Walking a two-helix binder across the basic face of YhbY

The target is YhbY, a ribosome assembly RNA-binding protein from Gammaproteobacteria. The surface the binder covers is rich in arginine and lysine, as might be expected of a protein that handles RNA. Beside these positive charges lie a small nonpolar patch, a flexible glycine and a short stretch of helix and loop with a more mixed character. A good partner therefore has to answer positive charge in some places and offer nonpolar surface in others. All the structures and binding effects described here are calculated estimates, and only experiments could confirm them.

Target sequence: MSLSETQKRYLRGLGHQLKPIVMVGEAGLSASLLQEYETTLAHHELIKVRVKVGDRVERDALVNELCAKGKAELVQRVGNTALLYRPNPDKKKIVLPNP

The binder is a small protein of 79 residues, built mainly from two helices. Helix 1 carries many aspartates, and helix 2 mixes nonpolar residues with charged ones.

Starting binder sequence: SKKKIKKLKKKIADIFDDIADIIQDVIELLDIREKILKKIGSKNDKETKKIIKDFNKIKAKLFDILIDLDDLAKKVLSQ

Predicted complex (target, then binder):
Amino acid sequence: MSLSETQKRYLRGLGHQLKPIVMVGEAGLSASLLQEYETTLAHHELIKVRVKVGDRVERDALVNELCAKGKAELVQRVGNTALLYRPNPDKKKIVLPNP
Amino acid sequence: SKKKIKKLKKKIADIFDDIADIIQDVIELLDIREKILKKIGSKNDKETKKIIKDFNKIKAKLFDILIDLDDLAKKVLSQ
Repeated sequence: MSLSETQKRYLRGLGHQLKPIVMVGEAGLSASLLQEYETTLAHHELIKVRVKVGDRVERDALVNELCAKGKAELVQRVGNTALLYRPNPDKKKIVLPNP
Repeated sequence: SKKKIKKLKKKIADIFDDIADIIQDVIELLDIREKILKKIGSKNDKETKKIIKDFNKIKAKLFDILIDLDDLAKKVLSQ
């Protein structure tokens, strides 16, 4: 599950044009949000999540929790937007470059 | 007091995060406009190619600003 710097750079390049498709607000990580998150992550493999809550400590904690629960790699965080990656071996869509 | 200053630094960094979110939204809108232009315009048309080049130039500048904002937010918090 560890990505090389070359692979992270490639994923960041793909991510620049993505829009956030999962939104986490003050309500945090509800069961319905986590179900949406899992479905979306499995389908796209690379997604942007916007996490706009309380302060930066709460935001970072929720981003870390999303990574843990989704078994996803944090590729990039800019502002309140996180770029997360998890390969789906059953329906592979993204082909990573060599390490 | 140190507690007041630390709180102000956090507020400033939060504002930079909000600005970064807005800039990312603008880049997304420019990508949408470029895709539409490529669909309805002729890629071989000189005028269309120039407009697409200008969109890419603006997007590159906005990405540079995003990097600078993230760096500035880190500097504010580290003081």

On the target, the residues to keep in mind are H16 and Q17 at the end of a helix, L18, K19 and P20 in the loop after it, R50 and K52 on a strand, G54 and D55 in a loop, R56 and R59 on another helix, and the run Q76, R77, V78, G79, N80 and T81. For the starting binder the model offers no placement on this surface that can be trusted, so the contacts of its residues are unknown at first. Each design below changes the parent sequence, meaning the best version so far.

The first design makes two changes in helix 2 of the binder, F63N and D70N. One swaps an aromatic side chain for a small polar one, and the other removes a negative charge while keeping a similar shape. What F63 and D70 touch beforehand is not known. Together the changes are predicted to be harmless, with binding about the same as before, and the parent sequence stays as it is. The new asparagines have no dependable contacts either, so there is nothing in the structure to interpret.

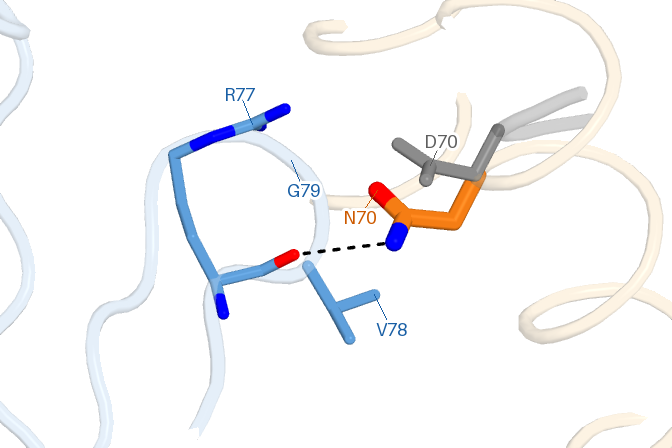
Close-up of D70N, with the old side chain in gray, the new one in orange and the target's R77, V78 and G79 in blue. These views use one predicted model apiece and draw its polar contacts as dashes; the text goes by what most predictions agree on, which may be fewer bonds.

The second design works in helix 1 with D17I and D25L, which replace two acids with nonpolar residues. Again, the contacts of the old residues are unknown. The predicted effect is negative, and neither change is kept. The placement remains uncertain, but losing two negative charges opposite a basic surface is a plausible reason.

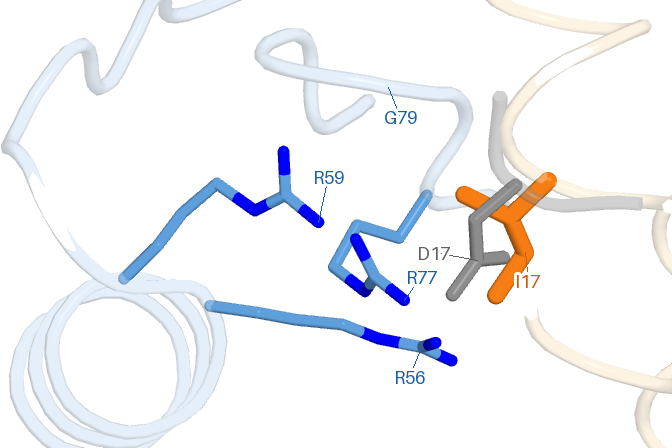
Close-up of D17I, with the old binder laid onto the new pose and the target's R56, R59, R77 and G79 drawn.

The third design pairs D21Q with Q24L, also in helix 1. The first change removes a charge, and the second trades a polar side chain for a nonpolar one of similar size. Neither D21 nor Q24 has a known contact at this stage. By the model, this design is less likely to bind, and the parent sequence is retained. With no reliable contacts before or after, the two changes cannot be told apart.

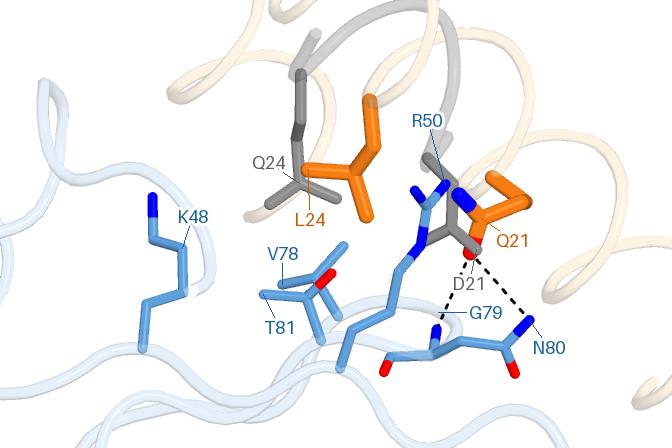
Close-up of D21Q and Q24L, with the target's K48, R50, V78, G79, N80 and T81 drawn.

The fourth design changes one residue in each helix: A13Y puts a large aromatic ring where a methyl group was, and D70H replaces an acid with histidine. The old contacts are still unknown. The pair is predicted to be harmful and is set aside. Either the added bulk or the lost charge could matter, and the structure does not say which.

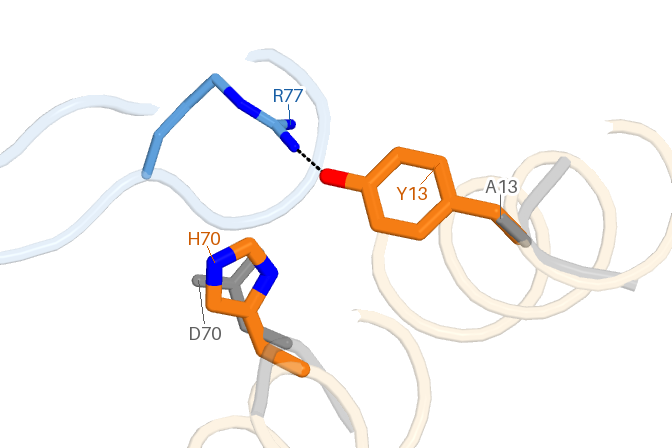
Close-up of D70H and A13Y, with the old binder laid onto the new pose and the target's R77 drawn.

The fifth design has a single change, D31F, toward the end of helix 1. An acid gives way to a large aromatic ring, and what D31 touched is unknown. The change is predicted to be strongly helpful, and F31 joins the parent sequence. The model now places F31 against the target's H16 and Q17. A likely reason is that the ring offers these two residues a broad nonpolar surface, which a short charged side chain cannot.

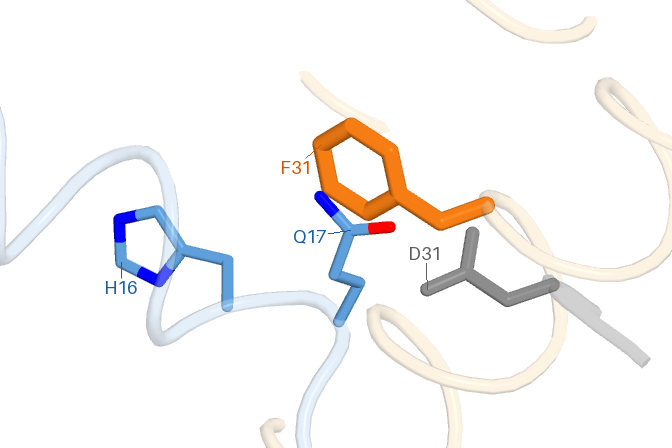
Close-up of D31F, with the target's H16 and Q17 drawn.

From here on, the parent sequence has contacts that can be read. The sixth design combines D17V and I27M in helix 1. D17 forms salt bridges with the target's R56 and R59 and rests against G79, while I27 only grazes H16. The predicted effect is strongly negative, so both old residues stay. The new design has no trustworthy placement at either position. Valine cannot pair with arginine, which probably accounts for much of the loss, though I27M is not tested separately.

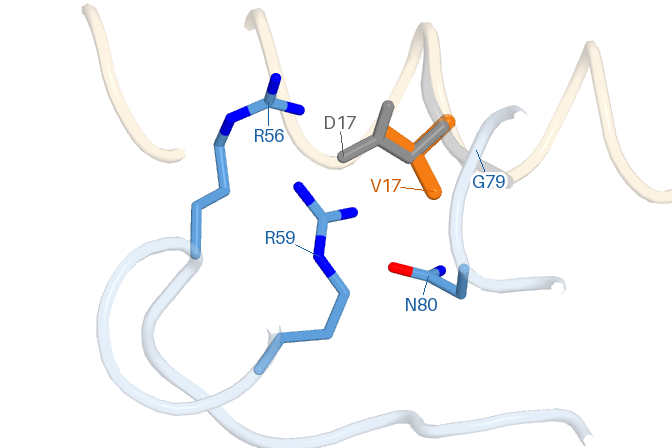
Close-up of D17V, with the variant laid onto the earlier design's pose and the target's R56, R59, G79 and N80 drawn.

The seventh design makes one change, A20Q, in the middle of helix 1. A20 lightly touches the target's V78 and G79. With glutamine there, the binder is less likely to bind, by the model, and the alanine is kept. This is instructive, because Q20 gains local contacts: it sits more fully against V78 and G79, and its side chain hydrogen-bonds to the backbone of G79. Meanwhile the binder's D21 loses its salt bridge with the target's R50. Perhaps the larger side chain crowds a place that suits a small one.

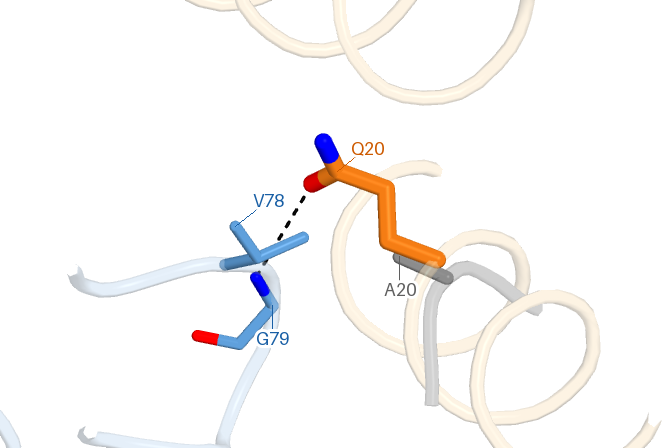
Close-up of A20Q, with the target's V78 and G79 drawn.

The eighth design joins E28L in helix 1 to K74E in helix 2. E28 lies against the target's Q17, L18 and K19. K74 sits near R77, where two positive charges face each other. Together the changes are predicted to be helpful, and both enter the parent sequence. L28 covers the same three target residues as the glutamate did, and E74 forms a salt bridge with R56. The D21 salt bridge with R50 is lost here too, so that loss alone does not doom a design. Removing a clash of like charges and adding nonpolar surface beside L18 are both reasonable explanations, but this design does not separate them.

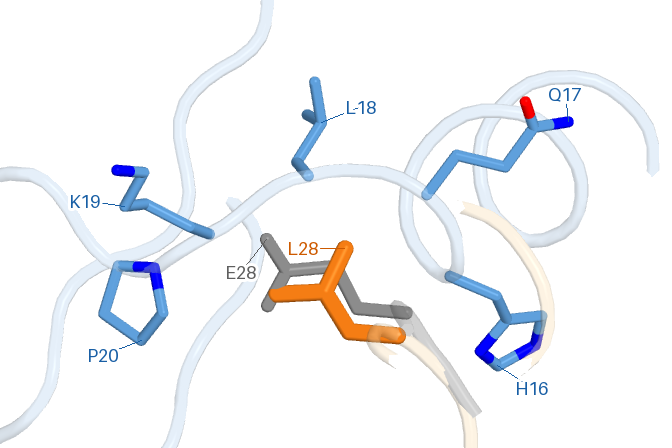
Close-up of E28L, with the target's H16, Q17, L18, K19 and P20 drawn.

The ninth design returns to position 17 with D17E, which keeps the charge but lengthens the side chain. D17 still bridges to R56 and R59 and rests against G79. The change is predicted to be harmful, and aspartate remains. Counting contacts would suggest the opposite: E17 keeps all of those partners and adds a salt bridge with R77, D14 gains one with R56, and D70 settles against V78. Only the link between E74 and R56 disappears. The extra length may fit less well, but the contacts do not really explain the result.

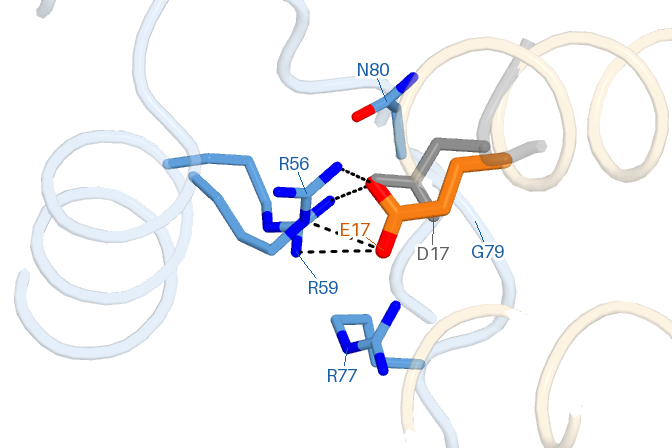
Close-up of D17E, with the target's R56, R59, R77, G79 and N80 drawn.

The tenth design makes the same kind of swap near the start of helix 1, D14E. D14 has only slight contact with the target's G54 and R56. Binding is predicted to be essentially unchanged, and the parent sequence keeps D14. E14 makes equally slight contact with G54 and D55. At a place touched this lightly, one acid may serve about as well as the other.

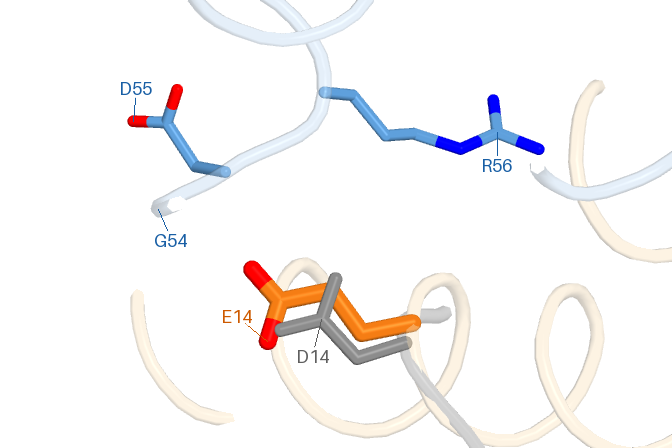
Close-up of D14E, with the target's G54, D55 and R56 drawn.

The eleventh design combines F31R with E74D. F31 lies against H16 and Q17, and E74 holds its salt bridge with R56. The predicted effect is negative, and neither change is carried forward. Yet R31 still covers H16 and Q17 and adds a hydrogen bond to the backbone of H16, D74 keeps the salt bridge, and the side chain of D70 gains a hydrogen bond to the backbone of G79. A likely reason is that a charged arginine is a poorer match here than a nonpolar ring, although E74D may contribute.

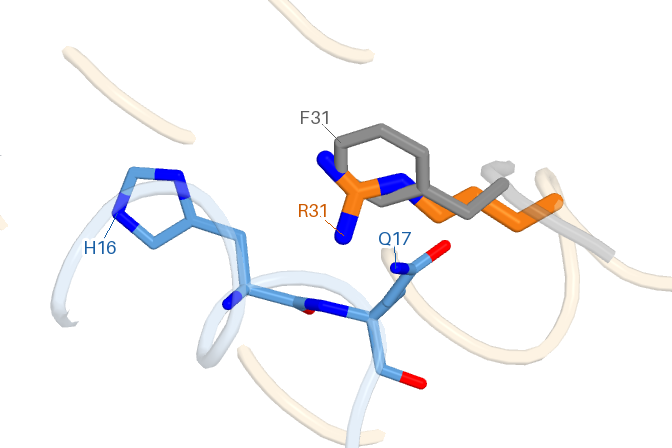
Close-up of F31R, with the target's H16 and Q17 drawn.

The twelfth design puts glutamate at two places in helix 1, D17E and F31E. The old residues are the familiar ones: D17 on R56, R59 and G79, and F31 on H16 and Q17. This pair is predicted to be severely harmful, and the parent sequence stands. Neither glutamate has a dependable contact. D17E alone did less damage, so F31E probably adds to it, in keeping with the loss of the aromatic surface.

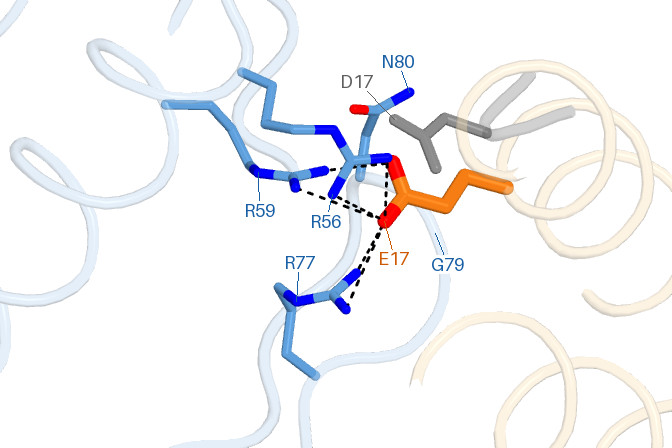
Close-up of D17E, with the target's R56, R59, R77, G79 and N80 drawn.

The thirteenth design changes D25E and L28D, one turn apart in helix 1. D25 forms a salt bridge with the target's R50, and L28 covers Q17, L18 and K19. By the model, this design is far less likely to bind, and both old residues remain. The trusted placement is gone. Aspartate is shorter than leucine and charged, so it offers L18 little nonpolar surface, but the share owed to D25E is unknown.

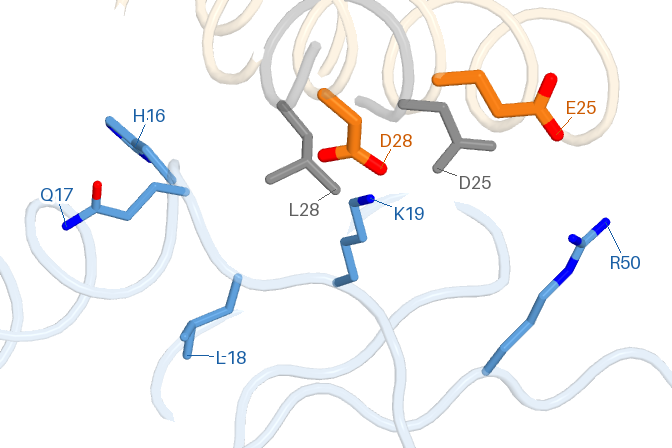
Close-up of L28D and D25E, with the target's H16, Q17, L18, K19 and R50 drawn.

The fourteenth design pairs A13Q with D70Y. A13 barely reaches the target's R56, while D70 forms a salt bridge with R77. The predicted effect is strongly negative, and the pair is dropped. No reliable contacts remain at either position. Tyrosine gives up the negative charge that paired with R77, which is a probable cause, with A13Q a possible partner in it.

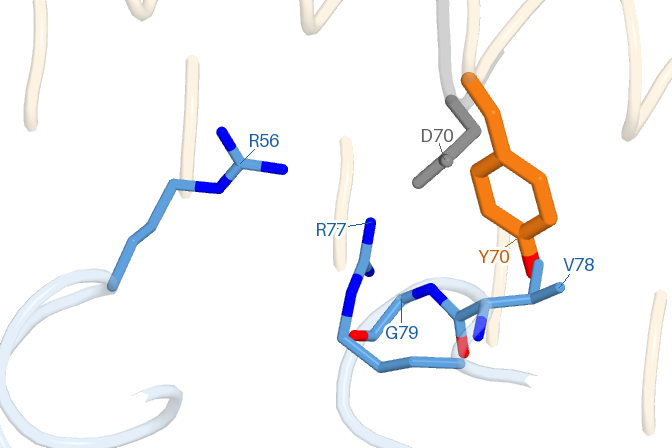
Close-up of D70Y, with the variant laid onto the earlier design's pose and the target's R56, R77, V78 and G79 drawn.

The fifteenth design isolates position 74 with E74Q, removing the charge from a side chain that bridges to R56. It is predicted to be harmless, with no real difference in binding, and E74 stays. Q74 now only brushes R56. The salt bridge seems to be worth little at this position, perhaps because other acids nearby already answer R56.

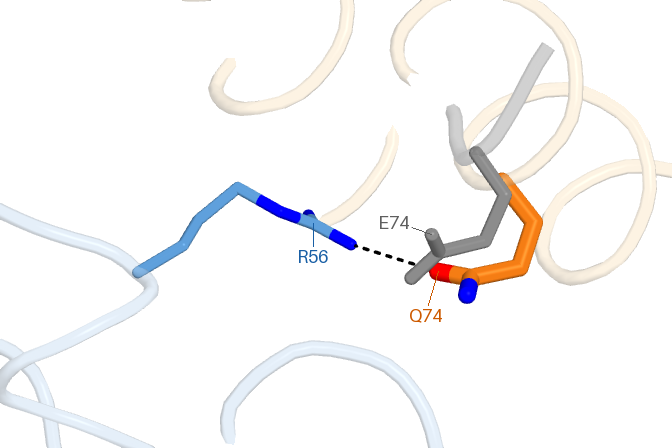
Close-up of E74Q, with the target's R56 drawn.

The sixteenth design trims two leucines, L29G in helix 1 and L66A in helix 2. L29 has no steady contact with the target, and L66 lies against V78. Together the changes are predicted to be strongly helpful, and both are carried forward. A66 merely grazes V78, but the binder's F63 and I67 now lie against that valine, and D14 gains a salt bridge with K52. D18 loses a hydrogen bond to N80. Less bulk at 66 may let its neighbors reach V78. The role of L29G is unclear, particularly as glycine usually loosens a helix.

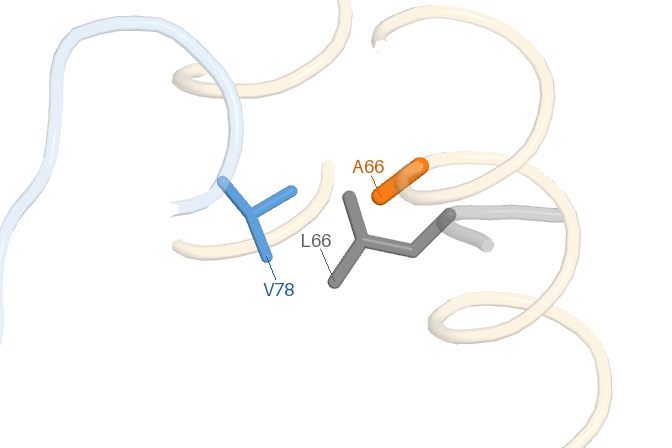
Close-up of L66A, with the target's V78 drawn.

The seventeenth design combines K10V with D17E. K10 lightly touches the target's D55, and D17 keeps its place on R56, R59 and G79. The pair is predicted to be harmful, and neither change is kept. V10 grazes R56, and E17 repeats every contact of D17. D14 trades its bridge to K52 for one to R56, and D18 regains its hydrogen bond to N80. D70, however, loses both its salt bridge and its backbone hydrogen bond to R56. The longer acid again looks like the poorer fit, though K10V may share the blame.

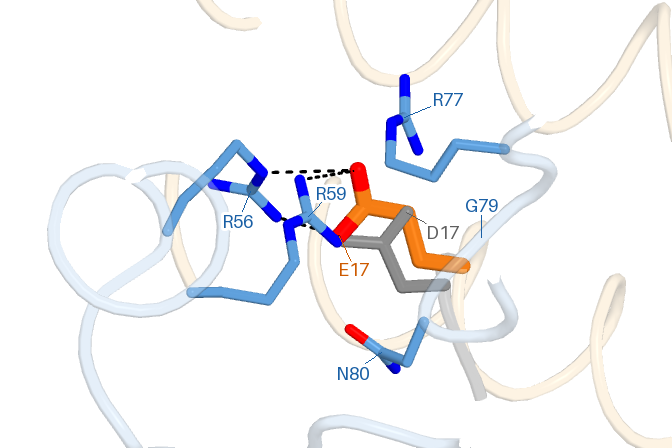
Close-up of D17E, with the target's R56, R59, R77, G79 and N80 drawn.

The eighteenth design has one change, D17N, which keeps roughly the same size but removes the charge. D17 has the same salt bridges and the same contact with G79. The change is predicted to be severely harmful, and aspartate stays. N17 still rests against G79, but both arginine bridges are gone, as are the D14 bridge to K52 and D70's links to R56. F63 gains contact with Q76, which does not make up for it. Since size barely changes, the missing charge is the likely reason.

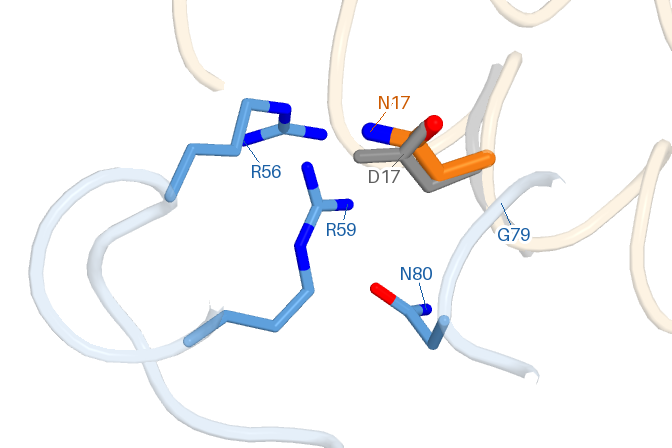
Close-up of D17N, with the target's R56, R59, G79 and N80 drawn.

The best design overall is therefore the parent sequence left by the sixteenth design. It differs from the start by E28L, L29G, D31F, L66A and K74E, and is predicted to bind far better.

Best binder sequence: SKKKIKKLKKKIADIFDDIADIIQDVILGLFIREKILKKIGSKNDKETKKIIKDFNKIKAKLFDIAIDLDDLAEKVLSQ

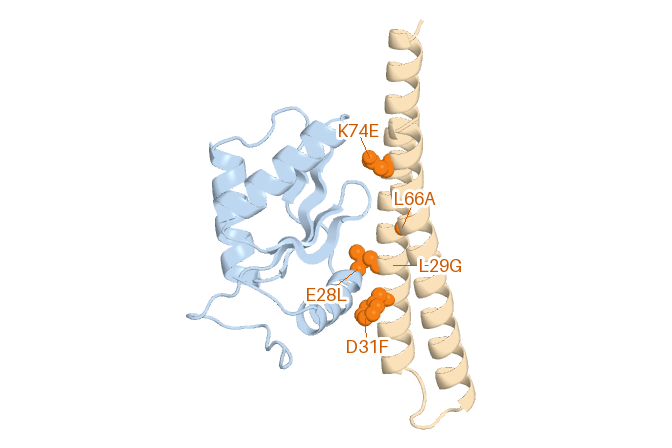
The whole final complex, with the target in pale blue, the binder in pale orange and the side chains that differ from the start shown as orange spheres.

Taken together, the predictions favor a binder that meets this surface with well-placed acids and a few nonpolar contacts. Position 17 is the clearest case. It wants aspartate, facing R56 and R59: losing the charge is predicted to cost a great deal, and even glutamate does worse. D14, D18, D21, D25 and D70 also face basic residues or their neighbors in the best model. Keeping them acidic is sensible, though most were changed only alongside something else, or not at all. Position 14 accepts either acid, and position 74 tolerates a neutral glutamine.

At the other end of helix 1, position 31 favors a large aromatic side chain against H16 and Q17, and both charged replacements tried there fall in designs predicted to be worse. Leucine at 28 suits Q17, L18 and K19, with some doubt because its changes always came in pairs. Around V78, the predictions favor a small residue at 20, and probably at 66, with F63 and I67 supplying the nonpolar contact. What to avoid is neutralizing D17, adding bulk at 20, putting charge at 31, and assuming that more contacts always mean better predicted binding.